# Side-chain swaps in a minibinder for Hexamita inflata calmodulin

Target calmodulin: MGGNASNKKEMDIIFKSFDYDKSGMIDRLEIAKYMKINYPKFPLQVVDLFIMLADKDGNGEIDKKEFADFYKVVQASVATEMDLINIVYTATSVSEGSENITNTRMVKVLKCFGIIVTKEQLKYKTFNKFQFLKEVEQFFE

Starting minibinder: MKKKSLLKLVKRQKKKGYSDYMILAYLFFRFLIVEVRAENGDEEAKEIIEFVNKLMKEYFEEIEKQ

Predicted starting complex, target first:
Amino acid sequence: MGGNASNKKEMDIIFKSFDYDKSGMIDRLEIAKYMKINYPKFPLQVVDLFIMLADKDGNGEIDKKEFADFYKVVQASVATEMDLINIVYTATSVSEGSENITNTRMVKVLKCFGIIVTKEQLKYKTFNKFQFLKEVEQFFE
Amino acid sequence: MKKKSLLKLVKRQKKKGYSDYMILAYLFFRFLIVEVRAENGDEEAKEIIEFVNKLMKEYFEEIEKQ
Repeated sequence: MGGNASNKKEMDIIFKSFDYDKSGMIDRLEIAKYMKINYPKFPLQVVDLFIMLADKDGNGEIDKKEFADFYKVVQASVATEMDLINIVYTATSVSEGSENITNTRMVKVLKCFGIIVTKEQLKYKTFNKFQFLKEVEQFFE
Repeated sequence: MKKKSLLKLVKRQKKKGYSDYMILAYLFFRFLIVEVRAENGDEEAKEIIEFVNKLMKEYFEEIEKQ
């Protein structure tokens, strides 16, 4: 039996594990249930970042296709040893369908990291990959 | 997904000067899919989760000593 079929099966099983009420959607609470990491300072903003990156229509929930697209980004990040900021750019680009990230989206990304800025405080109206990575990195140096 | 690769990636992020928050976010993204696979019976994923939980626990303890 082919190995490629096991990846799709695993993805379906994984989605169903999150989708406790069988609604076809994964919400913030369901993701939080899988956070079994009992660390006093674990930043729940990471759950919000995950939803923001995967949730194309902004309704606060993730359907099966959105989850599958994000899962593929995570898999590629492991295979190529991406760092976090590259993972965030790649997922954002996939969700928007564009290599250029709007400053509106950049404000949302930074907010998930606890950084509050307005669009007027950002250098560019759209950010290519290099500009995105440099902009995000400056807030954490 | 290899446990040794994950440790090297975490050390690389620390050398870049990323904050503890950024490192935890990094671990979460790498962890999320693996943790669900482990809960669904993937034995390799279970080993990875145990390893990462140990790393995160040691990391939090190191931070609290400062």

Every structure and outcome here comes from computational prediction, and none is measured.

## Design 1

What is the predicted binding outcome of L9V?

Result: A large improvement. The starting binder cannot be placed on the target with confidence, whereas this variant can, with its Val9 in helix 1 resting against target Glu81. The shorter side chain may let the helix settle beside this acidic loop. This design becomes the reference, the best so far, on which further swaps are made.

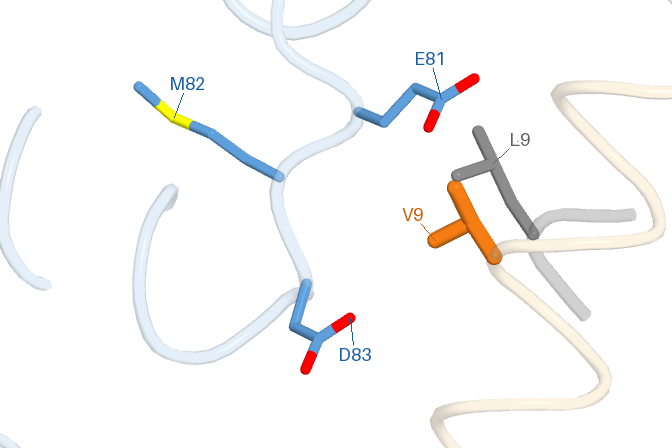
L9V near target Glu81, Met82 and Asp83, with the old side chain gray, the new one orange and target residues blue. Throughout, dashed lines are the polar contacts of just the one model drawn; a bond that most other predictions lack is treated as absent in the text.

## Design 2

Is Y26M+R37H predicted to bind worse than the reference?

Result: Yes, far worse. In the reference, binder Tyr26 lies against target Leu84 and Ile87, and binder Arg37 forms a salt bridge with target Glu10. The variant has no reliable placement. Losing the aromatic ring, the charge pair or both could be responsible.

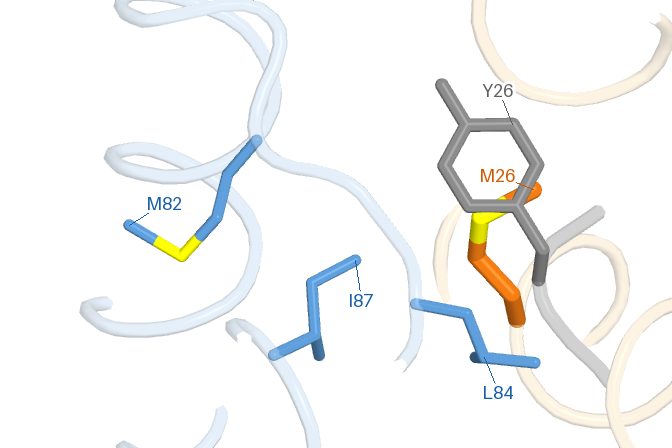
Y26M beside target Met82, Leu84 and Ile87.

## Design 3

Is Q13K modelled as a stronger or weaker binder than the reference?

Result: Much weaker. Binder Gln13 touches target Asp83 and hydrogen-bonds to the backbone of target Leu84. With lysine, no convincing complex emerges, which suggests that the amide's hydrogen bond matters more than an extra positive charge near the acidic loop.

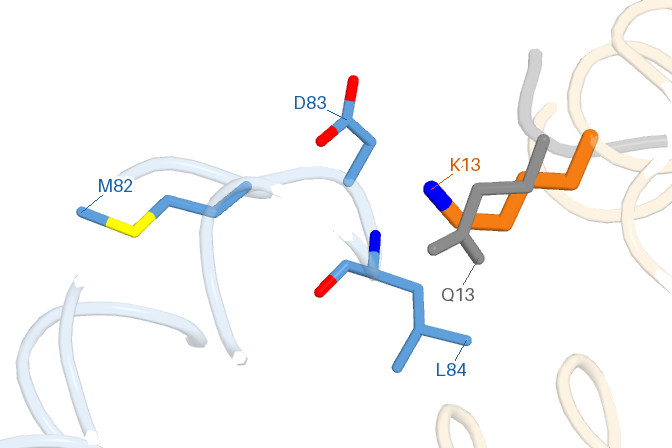
Q13K beside target Met82, Asp83 and Leu84.

## Design 4

What does R12K do to predicted binding?

Result: No meaningful shift. Binder Arg12 forms a salt bridge with target Asp83 and a hydrogen bond to the backbone of target Glu81. Lysine only grazes both, so those bonds appear dispensable here. The reference keeps arginine.

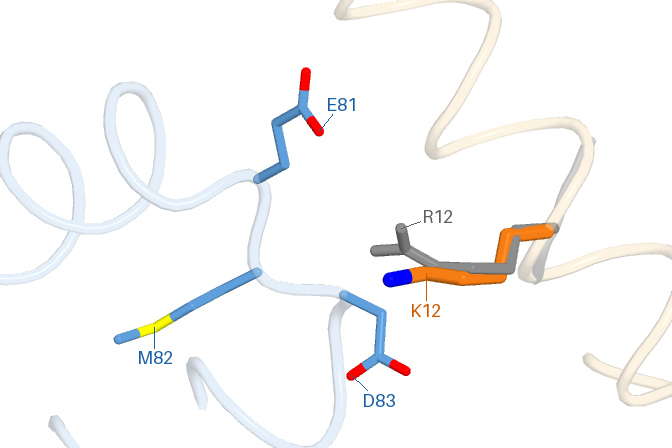
R12K near target Glu81, Met82 and Asp83.

## Design 5

Is S5K expected to bind worse than the reference?

Result: No, about the same. Binder Ser5 hydrogen-bonds to target Glu81, while lysine merely brushes that residue and target Ala79. The hydrogen bond seems to contribute little, and the added charge finds no firm partner. The swap is not kept.

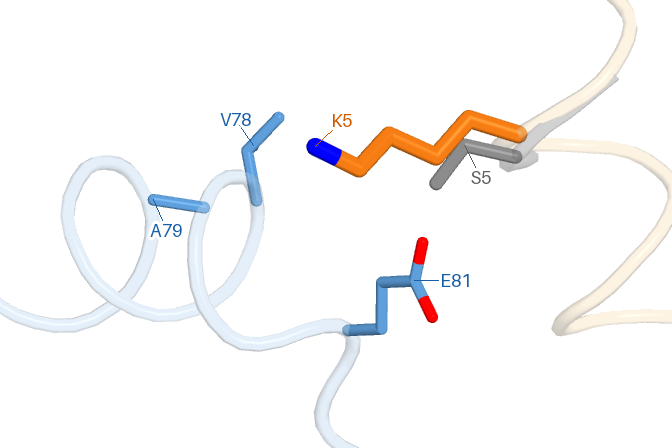
S5K near target Val78, Ala79 and Glu81.

## Design 6

Is K16L+E64R a stronger or weaker binder than the reference in the prediction?

Result: Far weaker. Binder Lys16 forms a salt bridge with target Asp83 that leucine cannot make. In helix 3, binder Glu64 only skims target Pro40, and arginine there makes no lasting contact. The lost salt bridge is the likelier cause, though neither swap is tested alone.

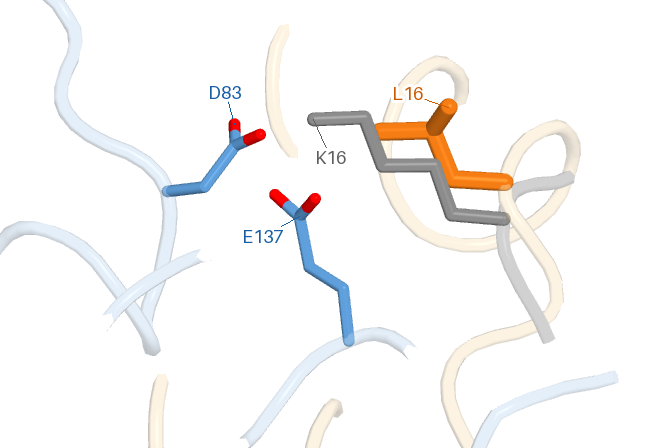
K16L near target Asp83 and Glu137.

## Design 7

What is the computed binding outcome of R12K+M22A?

Result: A large reduction. Binder Met22 in helix 2 nestles among target Leu84, Ile85, Phe113 and Phe140, a hydrophobic cluster that alanine hardly reaches. R12K again gives up its polar bonds, but it is neutral alone in design 4. This points to the missing methionine, possibly aggravated by the pairing.

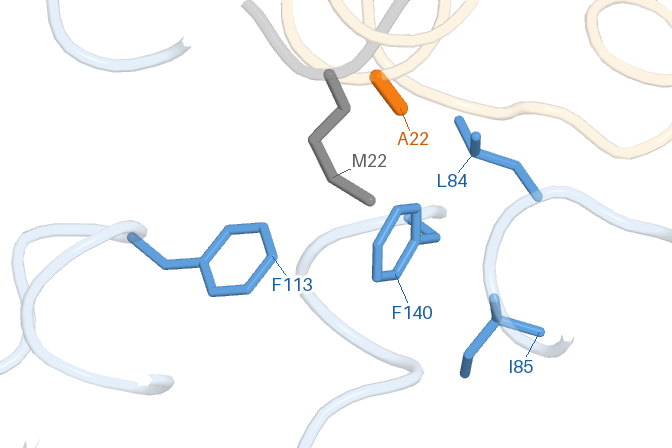
M22A among target Leu84, Ile85, Phe113 and Phe140.

## Design 8

Is F31N predicted to bind worse than the reference?

Result: Yes, it is worse. Binder Phe31 leans on target Tyr34 and Met35, while the smaller, polar asparagine holds no consistent contact. Binder Tyr26, Phe28 and Phe29 also lose some packing, so the ring may help seat helix 2. A new salt bridge from binder Lys16 to target Glu137 does not make up the difference.

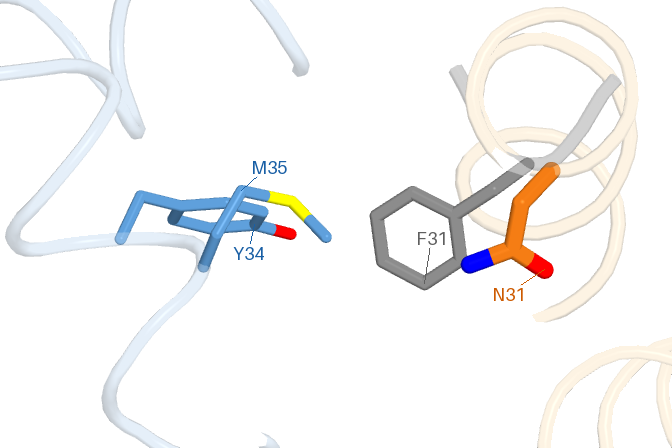
F31N beside target Tyr34 and Met35.

## Design 9

Does Y21W make predicted binding stronger or weaker?

Result: Neither, it is on par with the reference. Binder Tyr21 contacts target Pro43 and Gln45, whereas tryptophan meets target Gln45, Val46, Cys112 and Phe113. Other helix 2 contacts are both gained and lost, perhaps cancelling any benefit from the larger ring. Tyrosine stays.

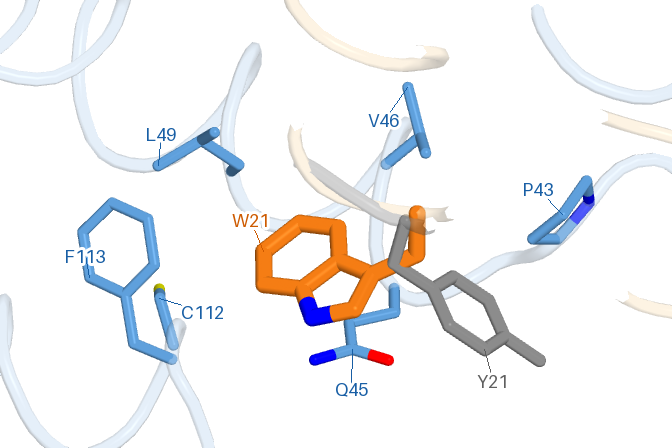
Y21W with target Pro43, Gln45, Val46, Leu49, Cys112 and Phe113.

## Design 10

What is the modelled effect of Y26I on binding?

Result: A large reduction. The binder loses the ring that lies against target Leu84 and Ile87, and its position becomes uncertain. Methionine here accompanies a similar result in design 2, so hydrophobicity alone seems insufficient. Tyrosine's shape and reach probably matter.

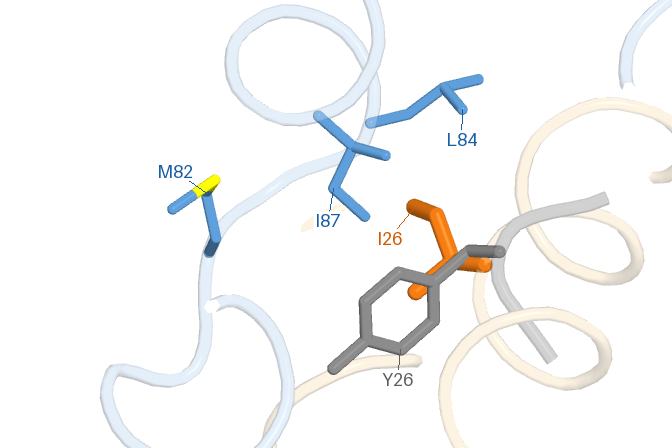
Y26I beside target Met82, Leu84 and Ile87.

## Design 11

Is S5R expected to bind worse than the reference?

Result: No, it is equivalent. Arginine replaces binder Ser5's hydrogen bond to target Glu81 with a salt bridge, and also bonds to the backbone of target Ala79. Serine, lysine and arginine all fare alike, suggesting that extra polar bonds add little here. The reference is unchanged.

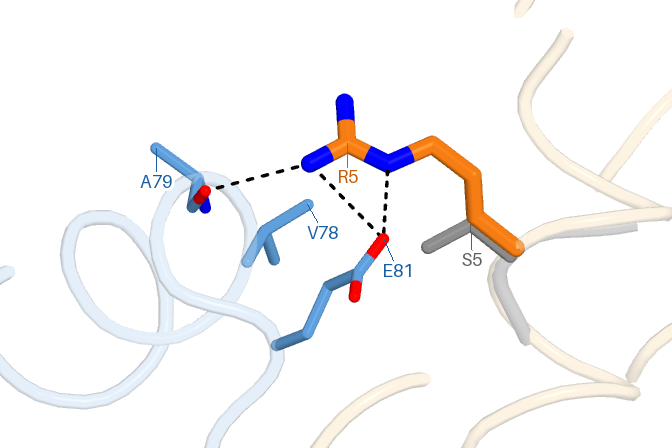
S5R near target Val78, Ala79 and Glu81.

## Design 12

Is S5N+V9K computed to be a stronger or weaker binder than the reference?

Result: Much weaker. Binder Asn5 loses serine's hydrogen bond to target Glu81. Binder Lys9 still touches that glutamate, as valine does, but binder Lys8 and Arg12 lose their bonds to it. Since position 5 tolerates other swaps, the long lysine at 9 may be disturbing the fit, although this pair cannot isolate it.

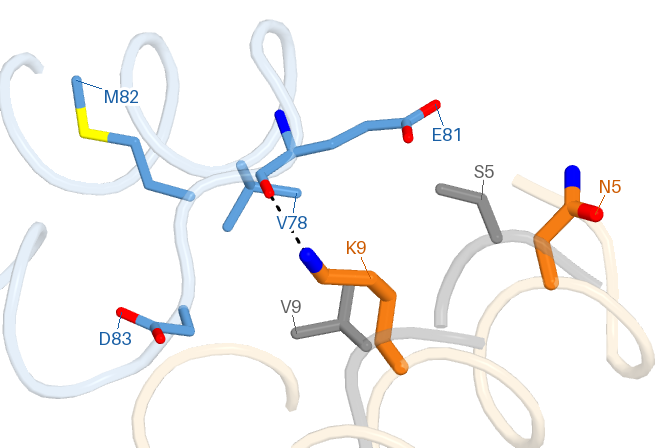
S5N+V9K near target Val78, Glu81, Met82 and Asp83.

## Design 13

What is the predicted binding outcome of Y18D+K57M?

Result: A large reduction. Tyr18, in a binder loop, covers target Asp83, Ile85 and Phe140, while binder Lys57 scarcely meets target Tyr39. The variant yields no trustworthy complex. Aspartate removes a ring and puts negative charge near target Asp83, making Y18D the more plausible cause, though K57M may contribute.

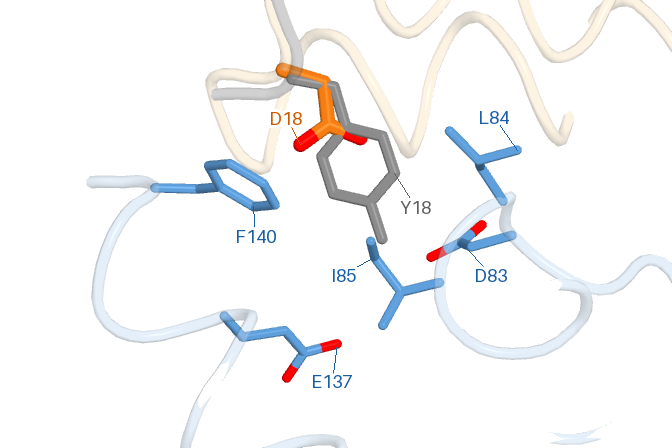
Y18D, laid onto the reference's pose, with target Asp83, Leu84, Ile85, Glu137 and Phe140.

## Design 14

Does Y21F bind worse than the reference in the prediction?

Result: No, it is comparable. Phenylalanine keeps binder Tyr21's contact with target Gln45 and trades target Pro43 for Val46 and Phe113. All three aromatic residues perform similarly, so the hydroxyl appears unnecessary. The swap is not carried forward.

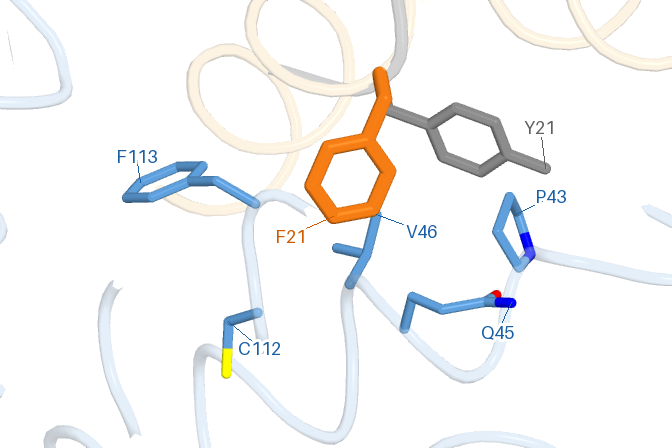
Y21F with target Pro43, Gln45, Val46, Cys112 and Phe113.

## Design 15

Is S19T+F60I predicted to be a stronger or weaker binder than the reference?

Result: Stronger. Binder Ser19 has no stable partner, but threonine, with its extra methyl group, reaches target Phe140. Binder Ile60 keeps phenylalanine's contacts with target Tyr39 and Lys41, exchanging target Pro40 and Pro43 for Phe42. Binder Glu64 also comes against target Lys41. Either swap could explain the gain, and both enter the reference.

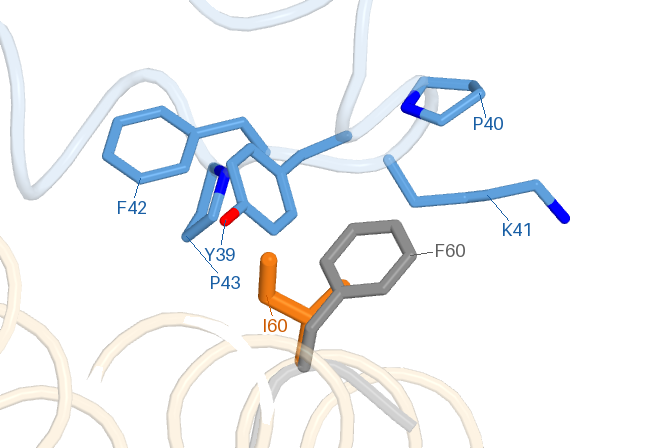
F60I beside target Tyr39, Pro40, Lys41, Phe42 and Pro43.

## Design 16

What does R30V+I49L do to computed binding?

Result: An improvement. Binder position 30 touches target Val78 both before and after, and a compact valine may suit that nonpolar neighbor better than a charged arginine. Binder position 49 has no persistent target contact with either side chain. The contacts do not clearly explain the gain or show which swap supplies it. Both are kept.

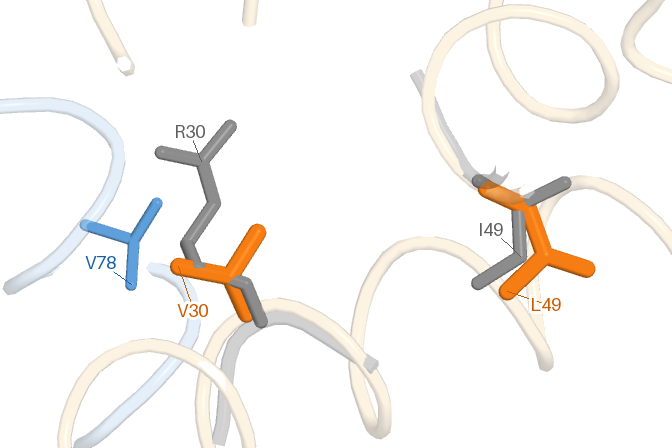
R30V+I49L with target Val78.

## What does this target want from a binder?

The best design overall is design 16, which carries L9V+S19T+R30V+I49L+F60I. It has a confidently modelled interface and is predicted to bind far better than the start.

Its sequence: MKKKSLLKVVKRQKKKGYTDYMILAYLFFVFLIVEVRAENGDEEAKEILEFVNKLMKEYIEEIEKQ

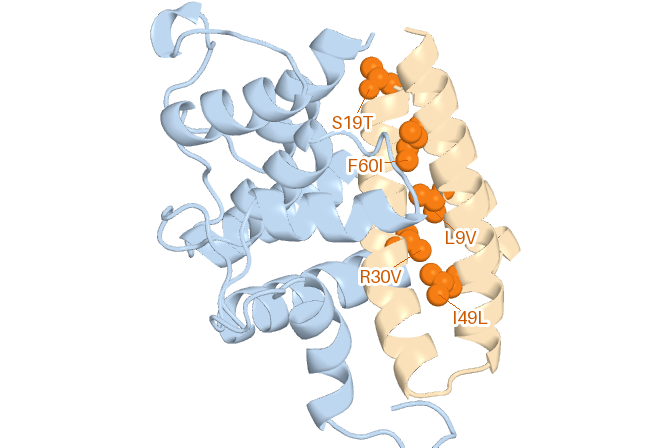
The final complex, with the target pale blue, the binder pale orange and side chains that differ from the start as orange spheres.

The predictions favor a hydrophobic helix 2 at the center of the interface. The binder does well with a long Met22 reaching target Leu84, Ile85, Phe113 and Phe140, an aromatic Tyr26 against target Leu84 and Ile87, and Phe31 against target Tyr34 and Met35. Binder Phe28, Phe29, Leu32 and Ile33 extend this surface, though no swap tests them.

Along the target's acidic loop around Glu81 and Asp83, they favor a compact valine at binder position 9 and a hydrogen-bonding glutamine at 13. Paired swaps also suggest a positive charge at 16 and an aromatic ring at 18. Binder Thr19 with Ile60, and Val30 with Leu49, are supported only as pairs. There is latitude at binder position 5 (serine, lysine or arginine), 12 (arginine or lysine) and 21 (any of the three aromatics tried).

The predictions argue against leucine at binder position 9, lysine at 13, isoleucine at 26 and asparagine at 31. Less directly, they also argue against lysine at 9, removing the charge at 16, placing an acid at 18 and shrinking the side chain at 22.